User: The target is glutathione S-transferase from Pseudomonadota, possibly only one domain of it.
Target sequence: MAIWRYLEEHFPEKALLGRDAKEIALVAMWERRMDLNGFTPAMEAARNRAPGLVGRALPGPHAYDQIPALADRSLKRIDNFYDDLEEHLQASPFVVGDTFTVADITAFATVDFATAIGKPLPATHTAIRRWYDVVASRPSSLA
Starting binder sequence: ESLYERLRRFYRREFRGFGPYAEEFEDFLEEIFERLGDRFDDDDDDDDDDAFYDFLDRFDPFELYRLFLFMLYKGLSIEEMIDVLDELLQ

Computed backbone of the complex, before any changes:
Amino acid sequence: MAIWRYLEEHFPEKALLGRDAKEIALVAMWERRMDLNGFTPAMEAARNRAPGLVGRALPGPHAYDQIPALADRSLKRIDNFYDDLEEHLQASPFVVGDTFTVADITAFATVDFATAIGKPLPATHTAIRRWYDVVASRPSSLA
Amino acid sequence: ESLYERLRRFYRREFRGFGPYAEEFEDFLEEIFERLGDRFDDDDDDDDDDAFYDFLDRFDPFELYRLFLFMLYKGLSIEEMIDVLDELLQ
Repeated sequence: MAIWRYLEEHFPEKALLGRDAKEIALVAMWERRMDLNGFTPAMEAARNRAPGLVGRALPGPHAYDQIPALADRSLKRIDNFYDDLEEHLQASPFVVGDTFTVADITAFATVDFATAIGKPLPATHTAIRRWYDVVASRPSSLA
Repeated sequence: ESLYERLRRFYRREFRGFGPYAEEFEDFLEEIFERLGDRFDDDDDDDDDDAFYDFLDRFDPFELYRLFLFMLYKGLSIEEMIDVLDELLQ
């Protein structure tokens, strides 16, 4: 969050955090929902299973043993996240209405991590697929 | 083994590359090493793991990808992204 505010201040033209008090509050609420219900369980599943992260099941300088059962629960949470996001995106072009925001970035990253750990986007979730393809096509070319 | 090669191997093995921006993210990782690598490689010179784990202590691999996406959607070039990281590591 702090780094995102720094970036919004220094590169304000493509606002990702909201432009007025109401929009900023809605973006923060939806970003937290995407983070807590999607990104966190995806990270949790990966960290508790990844061989390269043995002893580092949590971020930071302290060692923590991996917990495979926690990864199993987190994979179930990802299924629920997909169902909830699918229902929401049937009525909303982006996570926060018509505006592309950091909440979409968090949700997009969640789908990428979930796919990597064996939970690809289900074929039945066509609203997420449409949204994902729109988001994936959006950024400026680096080439 | 360089920090870049170890980070790239970590992401490829554990995350099987990232969606449509996997190549761009790997370019970003390479530039981190080329411009900022010395900030993670101490002069003790007897433990390659120190630089990798120092990096992981400062940058969560999942948060780093999300930060990369944020900067990408802001329209930053890779050079500008590294300038931001350089500033934030001071």
The structures are models, and each verdict on binding is also computed, from how a structure prediction model scored the interface; nothing here is measured.
The first variant carries three edits to the binder: Phe18 to Ile, Tyr53 to Glu and Leu67 to Asp. Phe18, in a loop, packs against the target's Phe113. Tyr53, in helix 3, lies against the target's Arg56, and Leu67, in helix 4, against its Ile3. Would this variant be preferred over the starting design for engaging the target?

Reply: Yes, it is predicted to bind better, so all three edits are carried forward. Ile18 now touches the target's Asp112 as well as Phe113, Glu53 forms a salt bridge with Arg56, and Asp67 hydrogen-bonds to Trp4. An acid facing Arg56 is plausibly helpful, but the edits came together, so none can be given the credit.

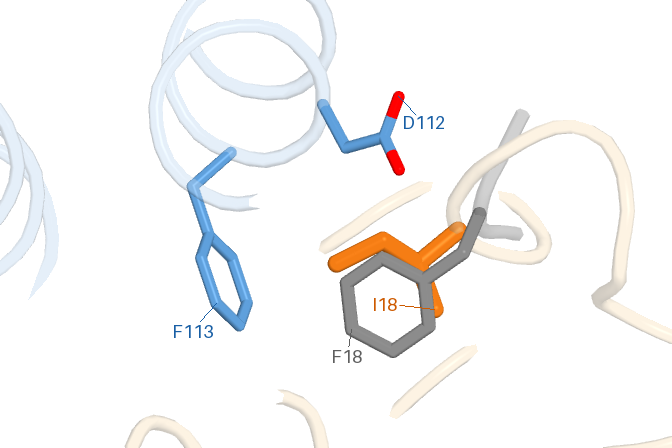
Phe18 to Ile beside the target's Asp112 and Phe113, with the old side chain in gray, the new one in orange and the target's residues in blue. In every panel, a dashed line is a polar contact in that particular model; the discussion ignores those that don't recur across predictions.

User: Next, Pro61 to Arg. Pro61 is in the binder's helix 4, near the target's Arg47 and Phe113 but with little real contact. Will the target be bound less tightly after this edit?

Reply: Yes, less tightly, according to the prediction, and the current lead stays. Arg61 does pack against the target's Leu53, but it also brings a positive charge close to Arg47. That repulsion is a likely reason for the loss. Glu53's backbone hydrogen bond to Arg56 disappears as well.

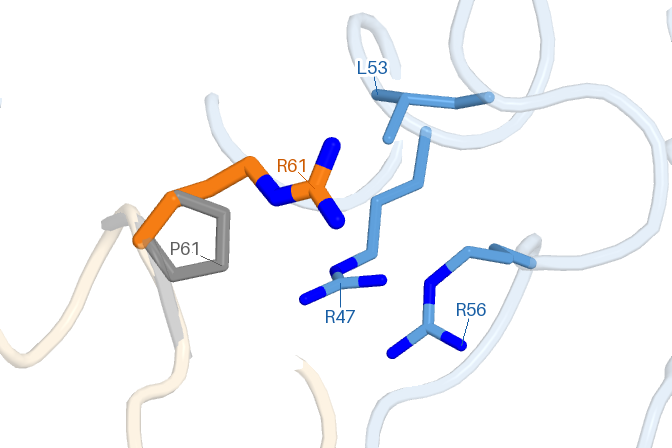
Pro61 to Arg, with the target's Arg47, Leu53 and Arg56.

User: What about Leu72 to Lys? Leu72, also in helix 4, packs on the target's Pro139 and Leu142. Would the edit hurt the binder's grip on the target?

Reply: No, binding is expected to hold steady, with no gain to justify a change of lead. Lys72 gives up both hydrophobic neighbors and rests against the target's Ser140 instead. Probably this spot can accept a long, charged side chain because a polar residue lies within reach.

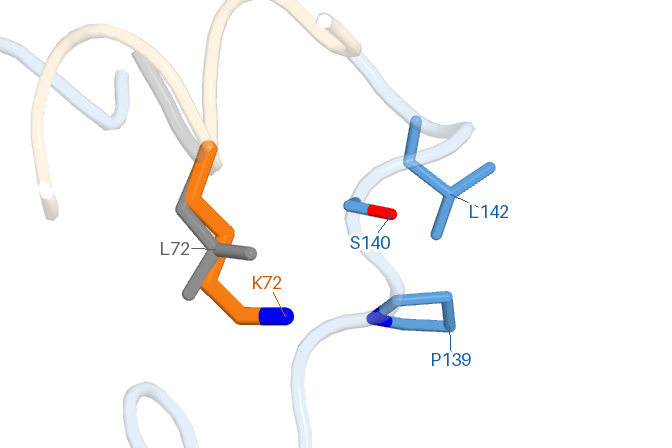
Leu72 to Lys, near the target's Pro139, Ser140 and Leu142.

User: Now Asp27 to Arg, in helix 2. Asp27 has no steady contact with the target. Would this variant be preferred over the current lead?

Reply: No; neither is predicted to bind better, and the lead is unchanged. Arg27 finds no steady contact either. Even a full reversal of charge seems to matter little here, presumably because the side chain is not engaged with the target.

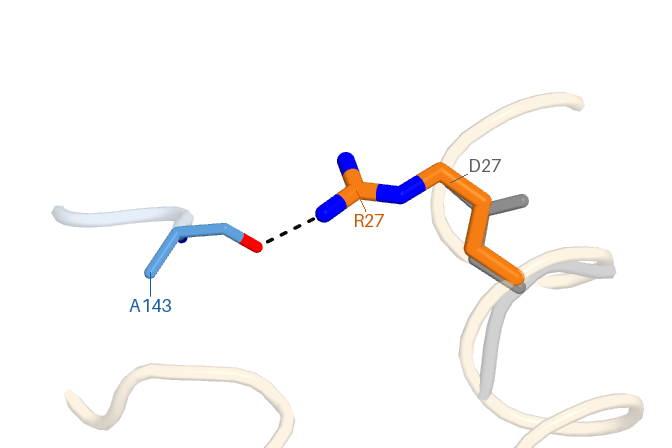
Asp27 to Arg, with the target's Ala143 the only target residue drawn.

User: Tyr21 to Phe comes next. Tyr21 is in a loop, where its ring packs on the target's Phe108, Ala136 and Pro139 and its side chain hydrogen-bonds to the backbone of Ala136. Will the target be bound less tightly without that hydroxyl?

Reply: No, about equally tightly, by the prediction, so Tyr21 stays in the lead. Phe21 keeps all three packing partners and loses only the hydrogen bond. The inference is that this bond adds little and that the hydrophobic contact counts for more.

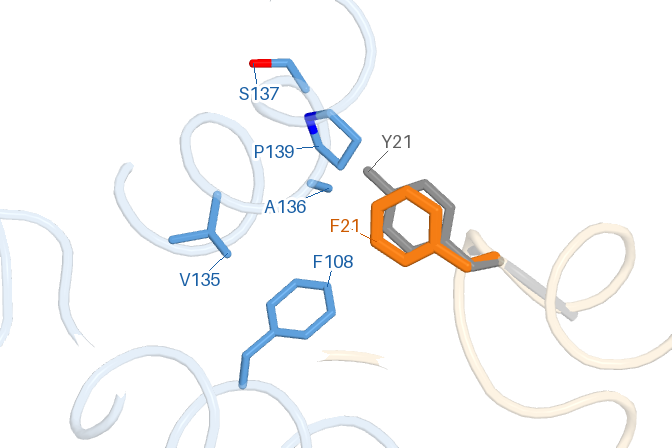
Tyr21 to Phe, with the target's Phe108, Val135, Ala136, Ser137 and Pro139.

User: The next variant makes three edits: Ile18 to Ala, Leu69 to Ala and Lys74 to Glu. Ile18 packs on the target's Asp112 and Phe113. Leu69, in helix 4, packs on Ile105, Phe108 and Ala109. Lys74, in the same helix, has a salt bridge with Glu8, packs on Lys14 and Leu16, and hydrogen-bonds to the backbone of Phe11 and Lys14. Would this variant hurt the binder's grip?

Reply: Yes, it is predicted to weaken binding, and none of the three is kept. Both alanines are left with only slight contact, and Glu74 sits near the target's Glu8, like charge to like. Lost packing and repulsion both fit the result, but the variant can't say how much each edit contributes.

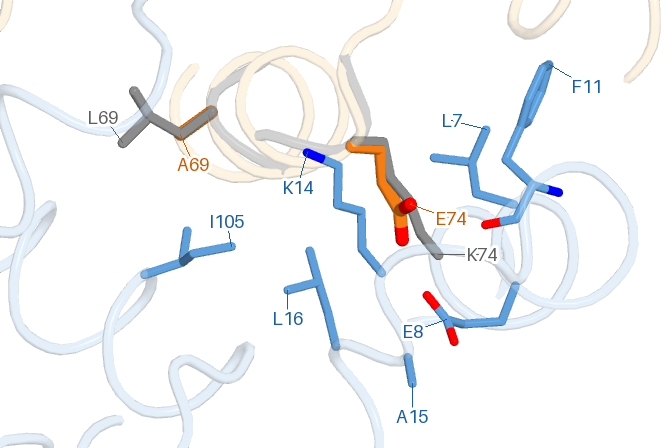
Leu69 to Ala and Lys74 to Glu, among target residues including Glu8, Phe11, Lys14, Leu16 and Ile105.

User: Back to position 21, with Tyr21 to Trp. The tyrosine still has its packing on the target's Phe108, Ala136 and Pro139 and its bond to the Ala136 backbone. Would the tryptophan variant be preferred over the current lead?

Reply: No; the two are predicted to bind about equally well, and the lead stays. Trp21 comes near the target's Phe108, Ala136, Arg138, Ser140 and Ala143, but only lightly. A larger ring probably spreads over more of the surface without settling firmly on any of it.

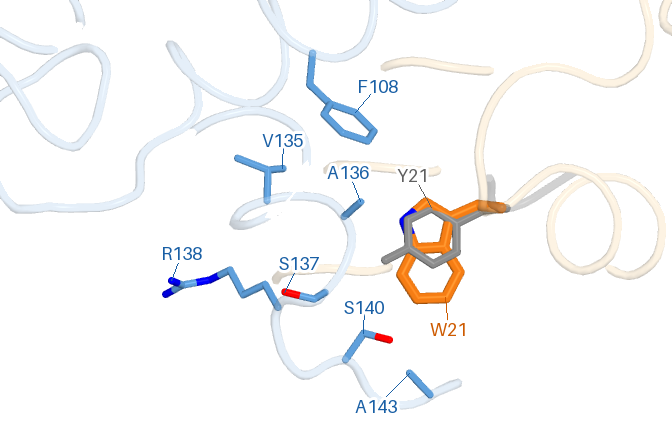
Tyr21 to Trp, with target residues including Phe108, Ala136, Arg138, Ser140 and Ala143.

User: And Tyr21 to Leu, which replaces the same ring and hydroxyl with a smaller aliphatic side chain? Will the target be bound less tightly?

Reply: No, more tightly, by the prediction, and Leu21 joins the current lead. It packs on the target's Phe108 and Pro139 and makes no hydrogen bond. Nearby, the binder's Phe15 gains contact with Ile117 and its Pro20 with Tyr132. A compact hydrophobic side chain may suit this patch better than a broad ring, and may let its neighbors sit closer.

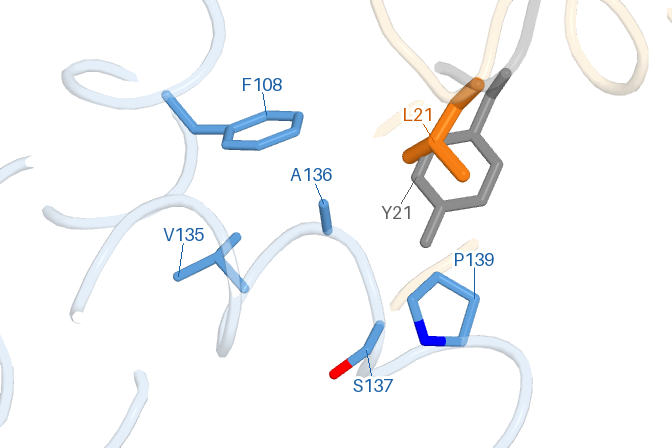
Tyr21 to Leu, with the target's Phe108, Val135, Ala136, Ser137 and Pro139.

User: Now three edits at once: Pro20 to Phe, Leu56 to Ile and Leu72 to Lys. In the current lead, Pro20 packs on the target's Phe108, Tyr132 and Ala136, Leu56 in helix 3 on Arg56, and Leu72 on Pro139. Would this variant hurt the grip on the target?

Reply: Yes, weaker binding is predicted, and the lead is kept. Phe20 holds only Ala136, Ile56 still packs on Arg56, and Lys72 makes slight contact with Ser140 and Leu142. The binder's Leu21 and Tyr73 also lose Pro139. Phe20 may be too bulky for this loop, but the variant doesn't isolate it.

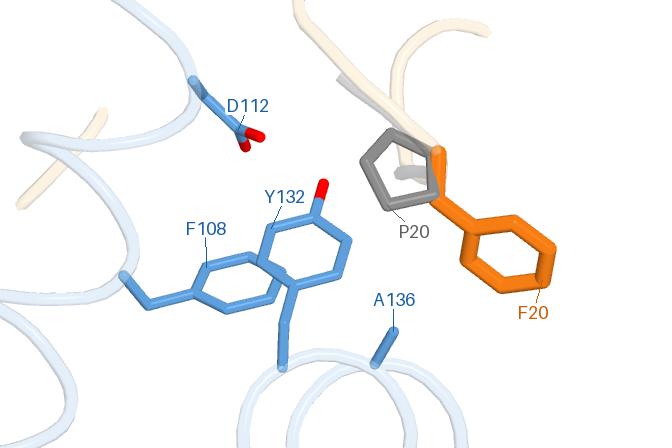
Pro20 to Phe, with the target's Phe108, Asp112, Tyr132 and Ala136.

User: Tyr73 to Ile is a single edit in helix 4. Tyr73 packs on the target's Phe100, Ile105, Val135, Arg138 and Pro139, and its side chain hydrogen-bonds to the backbone of Val135. Would the isoleucine variant be preferred over the current lead?

Reply: No, the current lead is predicted to bind better. Ile73 keeps Phe100 and Pro139 and adds Leu16, but loses Ile105, Val135, Arg138 and the hydrogen bond. Isoleucine has neither the ring nor the hydroxyl, which likely explains the drop.

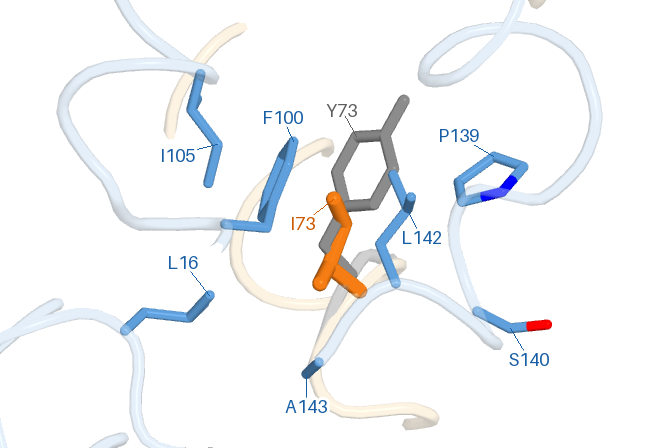
Tyr73 to Ile, with target residues including Leu16, Phe100, Ile105 and Pro139.

User: Leu56 to Ile now appears alone. Leu56 packs on the target's Arg56. Will the target be bound less tightly after the edit?

Reply: No, about equally tightly, as modelled, so the lead doesn't change. Ile56 makes the same contact with Arg56, and a few neighboring contacts shift. The two side chains are alike in size and greasiness, which probably makes them interchangeable here. This edit is therefore an unlikely culprit in the earlier three-edit variant.

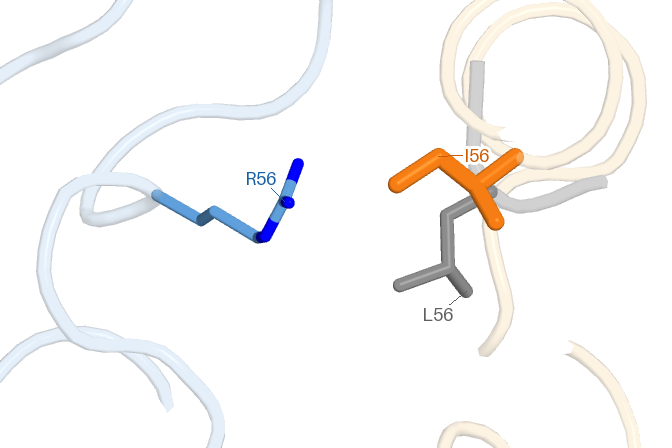
Leu56 to Ile, beside the target's Arg56.

User: Phe40 to Tyr, in helix 2, adds one hydroxyl to a residue with no steady contact with the target. Would that hurt the binder's grip?

Reply: Yes, it is predicted to weaken binding, and Phe40 stays. Tyr40 doesn't touch the target either. The one recorded loss is between the binder's Phe15 and the target's Ile117, and that hardly accounts for the result. The contacts leave this one unexplained.

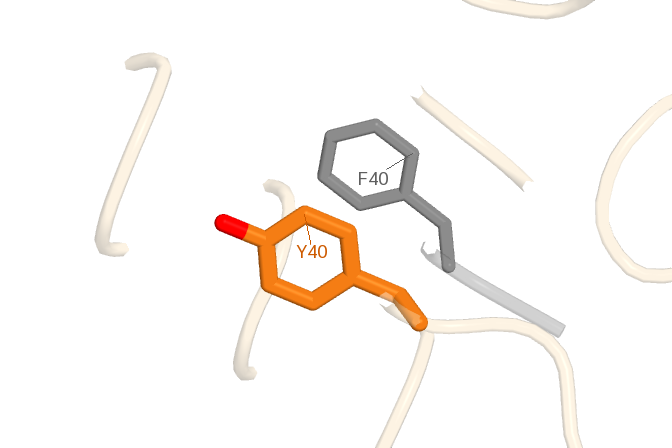
Phe40 to Tyr, a position with no target residue close enough to be drawn.

User: Glu53 to Arg reverses the charge at a position in helix 3 where the glutamate has a salt bridge with the target's Arg56. Would the arginine variant be preferred over the current lead?

Reply: No, the current lead is predicted to bind better. Arg53 faces Arg56 with the same charge, so an attraction gives way to a likely repulsion. That simple reversal fits the weaker prediction well.

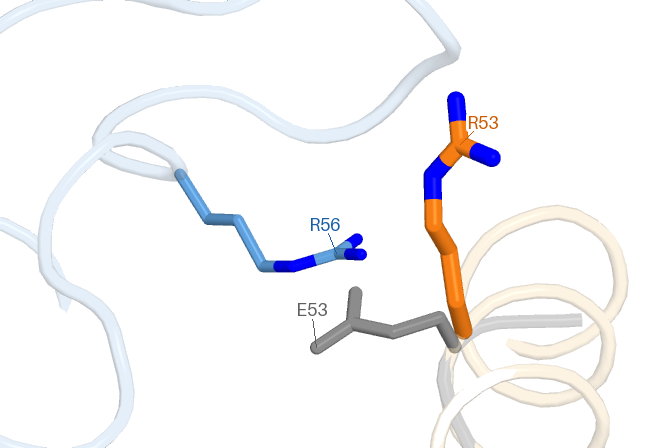
Glu53 to Arg, facing the target's Arg56.

User: The next variant has Glu14 to Asp, Ile18 to Val and Phe62 to Val. Glu14, in helix 1, packs on the target's Pro51 and Gly52 and hydrogen-bonds to the Gly52 backbone. Ile18 packs on Asp112 and Phe113. Phe62, in helix 4, packs on Phe39, Met43, Ala46, Arg47, Leu53 and Phe113. Will the target be bound less tightly?

Reply: Yes, less tightly, by the prediction, and all three edits are dropped. Asp14 keeps the hydrogen bond, Val18 keeps only Phe113, and Val62 keeps only Phe39 and Met43. Each new side chain is smaller, so lost packing is a reasonable inference, most visibly at position 62. The shares remain unknown.

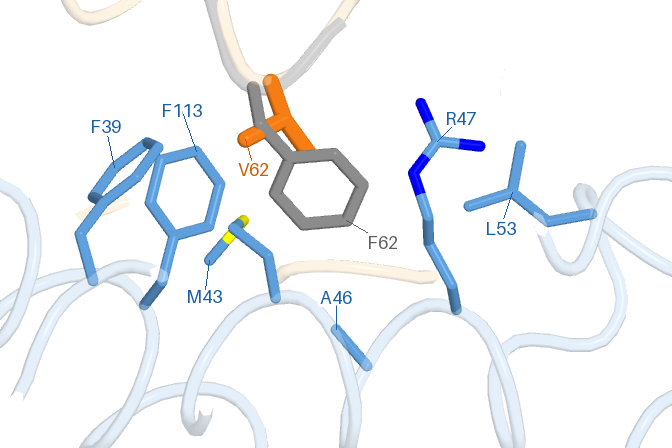
Phe62 to Val, with the target's Phe39, Met43, Ala46, Arg47, Leu53 and Phe113.

User: Glu14 to Arg is tried by itself, against the same glutamate contacts with Pro51 and Gly52. Would it hurt the binder's grip?

Reply: Yes, binding is predicted to weaken, so Glu14 remains. Arg14 only brushes the target's Ala50, Pro51, Gly52 and Ala116, and the hydrogen bond to the Gly52 backbone is gone. Losing that bond is the likeliest reason. The binder's Phe15 and Ile18 also give up some of their packing.

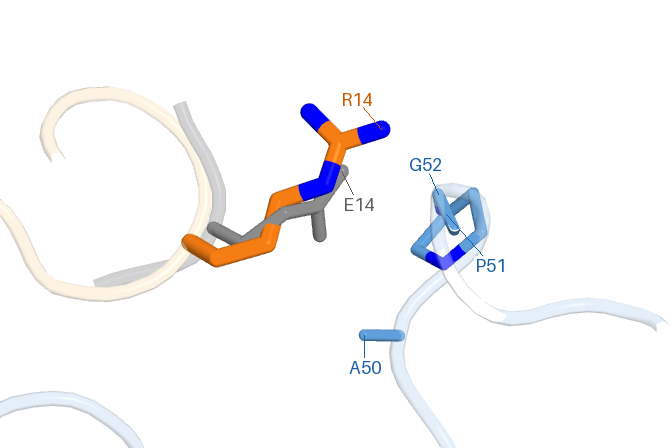
Glu14 to Arg, with the target's Ala50, Pro51 and Gly52.

User: Another trio: Glu14 to Val, Pro20 to Phe and Leu72 to Lys. The starting contacts are Glu14's with Pro51 and Gly52, Pro20's with Phe108, Tyr132 and Ala136, and Leu72's with Pro139. Would this variant be preferred over the current lead?

Reply: No, the current lead is predicted to bind far better. Val14 barely reaches the target's Ala116, Phe20 keeps only Ala136, and Lys72 is merely near Ser140. Valine's side chain can't hydrogen-bond to the Gly52 backbone, which probably contributes. How the large loss divides among the edits is not resolved.

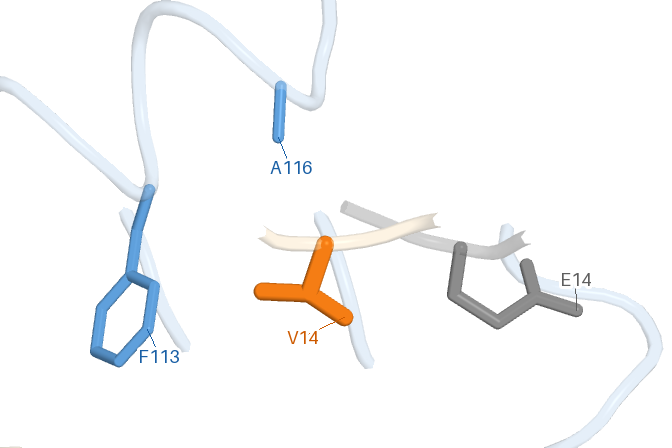
Glu14 to Val, with the old binder laid onto the new pose, beside the target's Phe113 and Ala116.

User: Now Ile18 to Leu, Asp60 to Ser and Met71 to Ile together. Ile18 packs on the target's Asp112 and Phe113, Asp60 in a loop has a salt bridge with Arg47, and Met71 in helix 4 packs on Leu7. Will the target be bound less tightly?

Reply: No, about equally tightly, by the prediction, and the lead stays as it is. Leu18 still packs on Phe113, Ser60 loses the salt bridge, and Ile71 lies lightly against Ile3 and Leu7. Either the salt bridge matters little or something else offsets its loss; the contacts can't tell which.

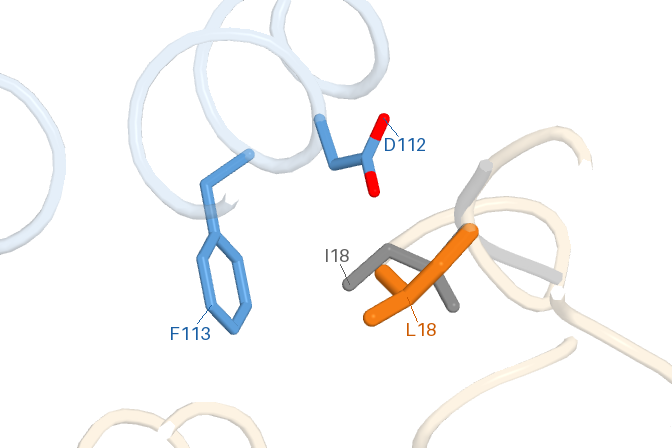
Ile18 to Leu, with the target's Asp112 and Phe113.

User: Next, Glu14 to Phe, Ile18 to Phe and Asp67 to Leu. Glu14 and Ile18 have the contacts already described, and Asp67 hydrogen-bonds to the target's Trp4. Would these three edits hurt the binder's grip?

Reply: Yes, they are predicted to weaken it, and the lead is unchanged. Phe14 packs on Leu53, Phe18 on Asp112, Phe113 and Ala116, and Leu67 on Ile3. The new hydrophobic contacts come at the price of two hydrogen bonds, and Phe15 loses Ala46, Ala116 and Ile117. That trade may explain the drop, though no single edit can be blamed.

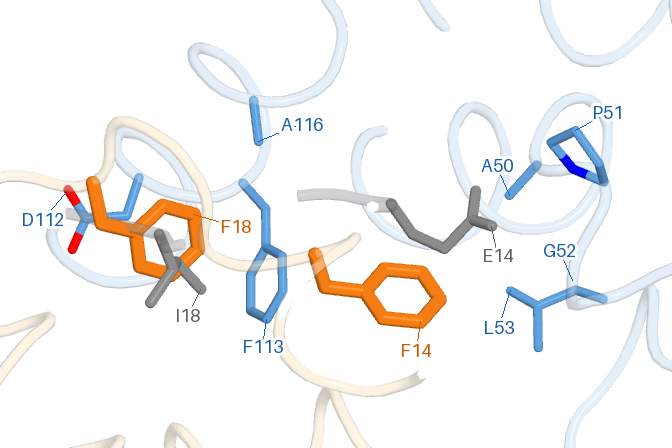
Glu14 to Phe and Ile18 to Phe, with target residues including Gly52, Leu53, Asp112, Phe113 and Ala116.

User: Leu69 to Asn is a single edit in helix 4, where the leucine packs on the target's Ile105, Phe108 and Ala109. Would the asparagine variant be preferred over the current lead?

Reply: No, the current lead is predicted to bind better. Asn69 has only slight contact with Ile105 and Phe108 and none with Ala109. A polar side chain among hydrophobic neighbors is a likely cause.

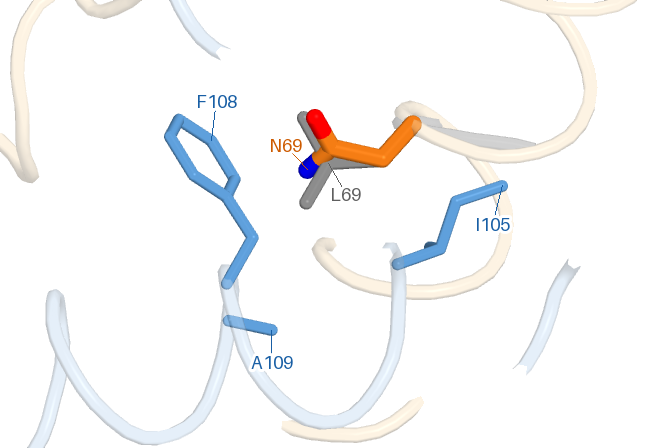
Leu69 to Asn, with the target's Ile105, Phe108 and Ala109.

User: Which design does that leave in front?

Reply: The one with Ile18, Leu21, Glu53 and Asp67, which is predicted to bind better than the starting design.
Final binder sequence: ESLYERLRRFYRREFRGIGPLAEEFEDFLEEIFERLGDRFDDDDDDDDDDAFEDFLDRFDPFELYRDFLFMLYKGLSIEEMIDVLDELLQ

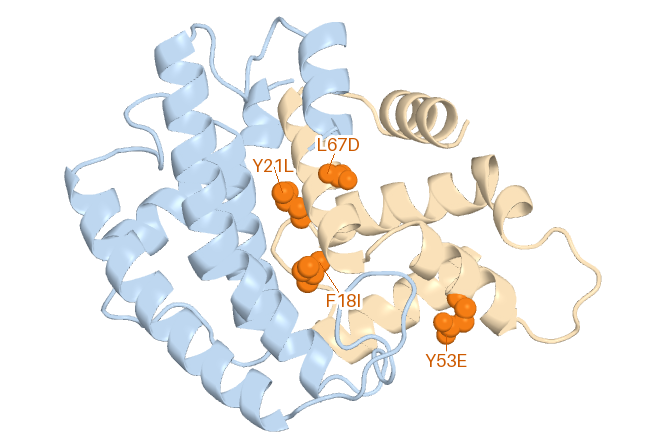
The whole final complex, with the target in pale blue, the binder in pale orange and the side chains that differ from the start as orange spheres.

User: So what does this target want from a binder?

Reply: The predictions favor a greasy helix 4 with a few well-placed polar groups. Leu69 should stay hydrophobic against the target's Ile105, Phe108 and Ala109, since asparagine alone weakens the prediction. Tyr73 appears to need its ring, its hydroxyl or both. Phe62 fills a broad hydrophobic site, and Lys74 pairs with Glu8; their replacements did poorly, but only in company with other edits.

Around the edge, charge matters. Glu53 suits the target's Arg56 where arginine does not, and an arginine at position 61, near Arg47, is best avoided. Glu14 is favored for its bond to the Gly52 backbone: arginine alone does worse, and valine, phenylalanine and aspartate all appear in weaker variants, although aspartate keeps the bond.

In the loop, leucine at 21 is predicted to beat tyrosine, while phenylalanine and tryptophan only match it. Pro20 looks worth keeping, because phenylalanine there appears in two weaker groups. Ile18 is a sensible default, but its alternatives were never tested alone.

Some positions are forgiving: 27 accepts a charge reversal, 56 accepts isoleucine, and 72 accepted lysine when tested alone, before Leu21 was in place. Phe40 is a caution, since it makes no steady contact with the target and yet the predictions favor leaving it alone.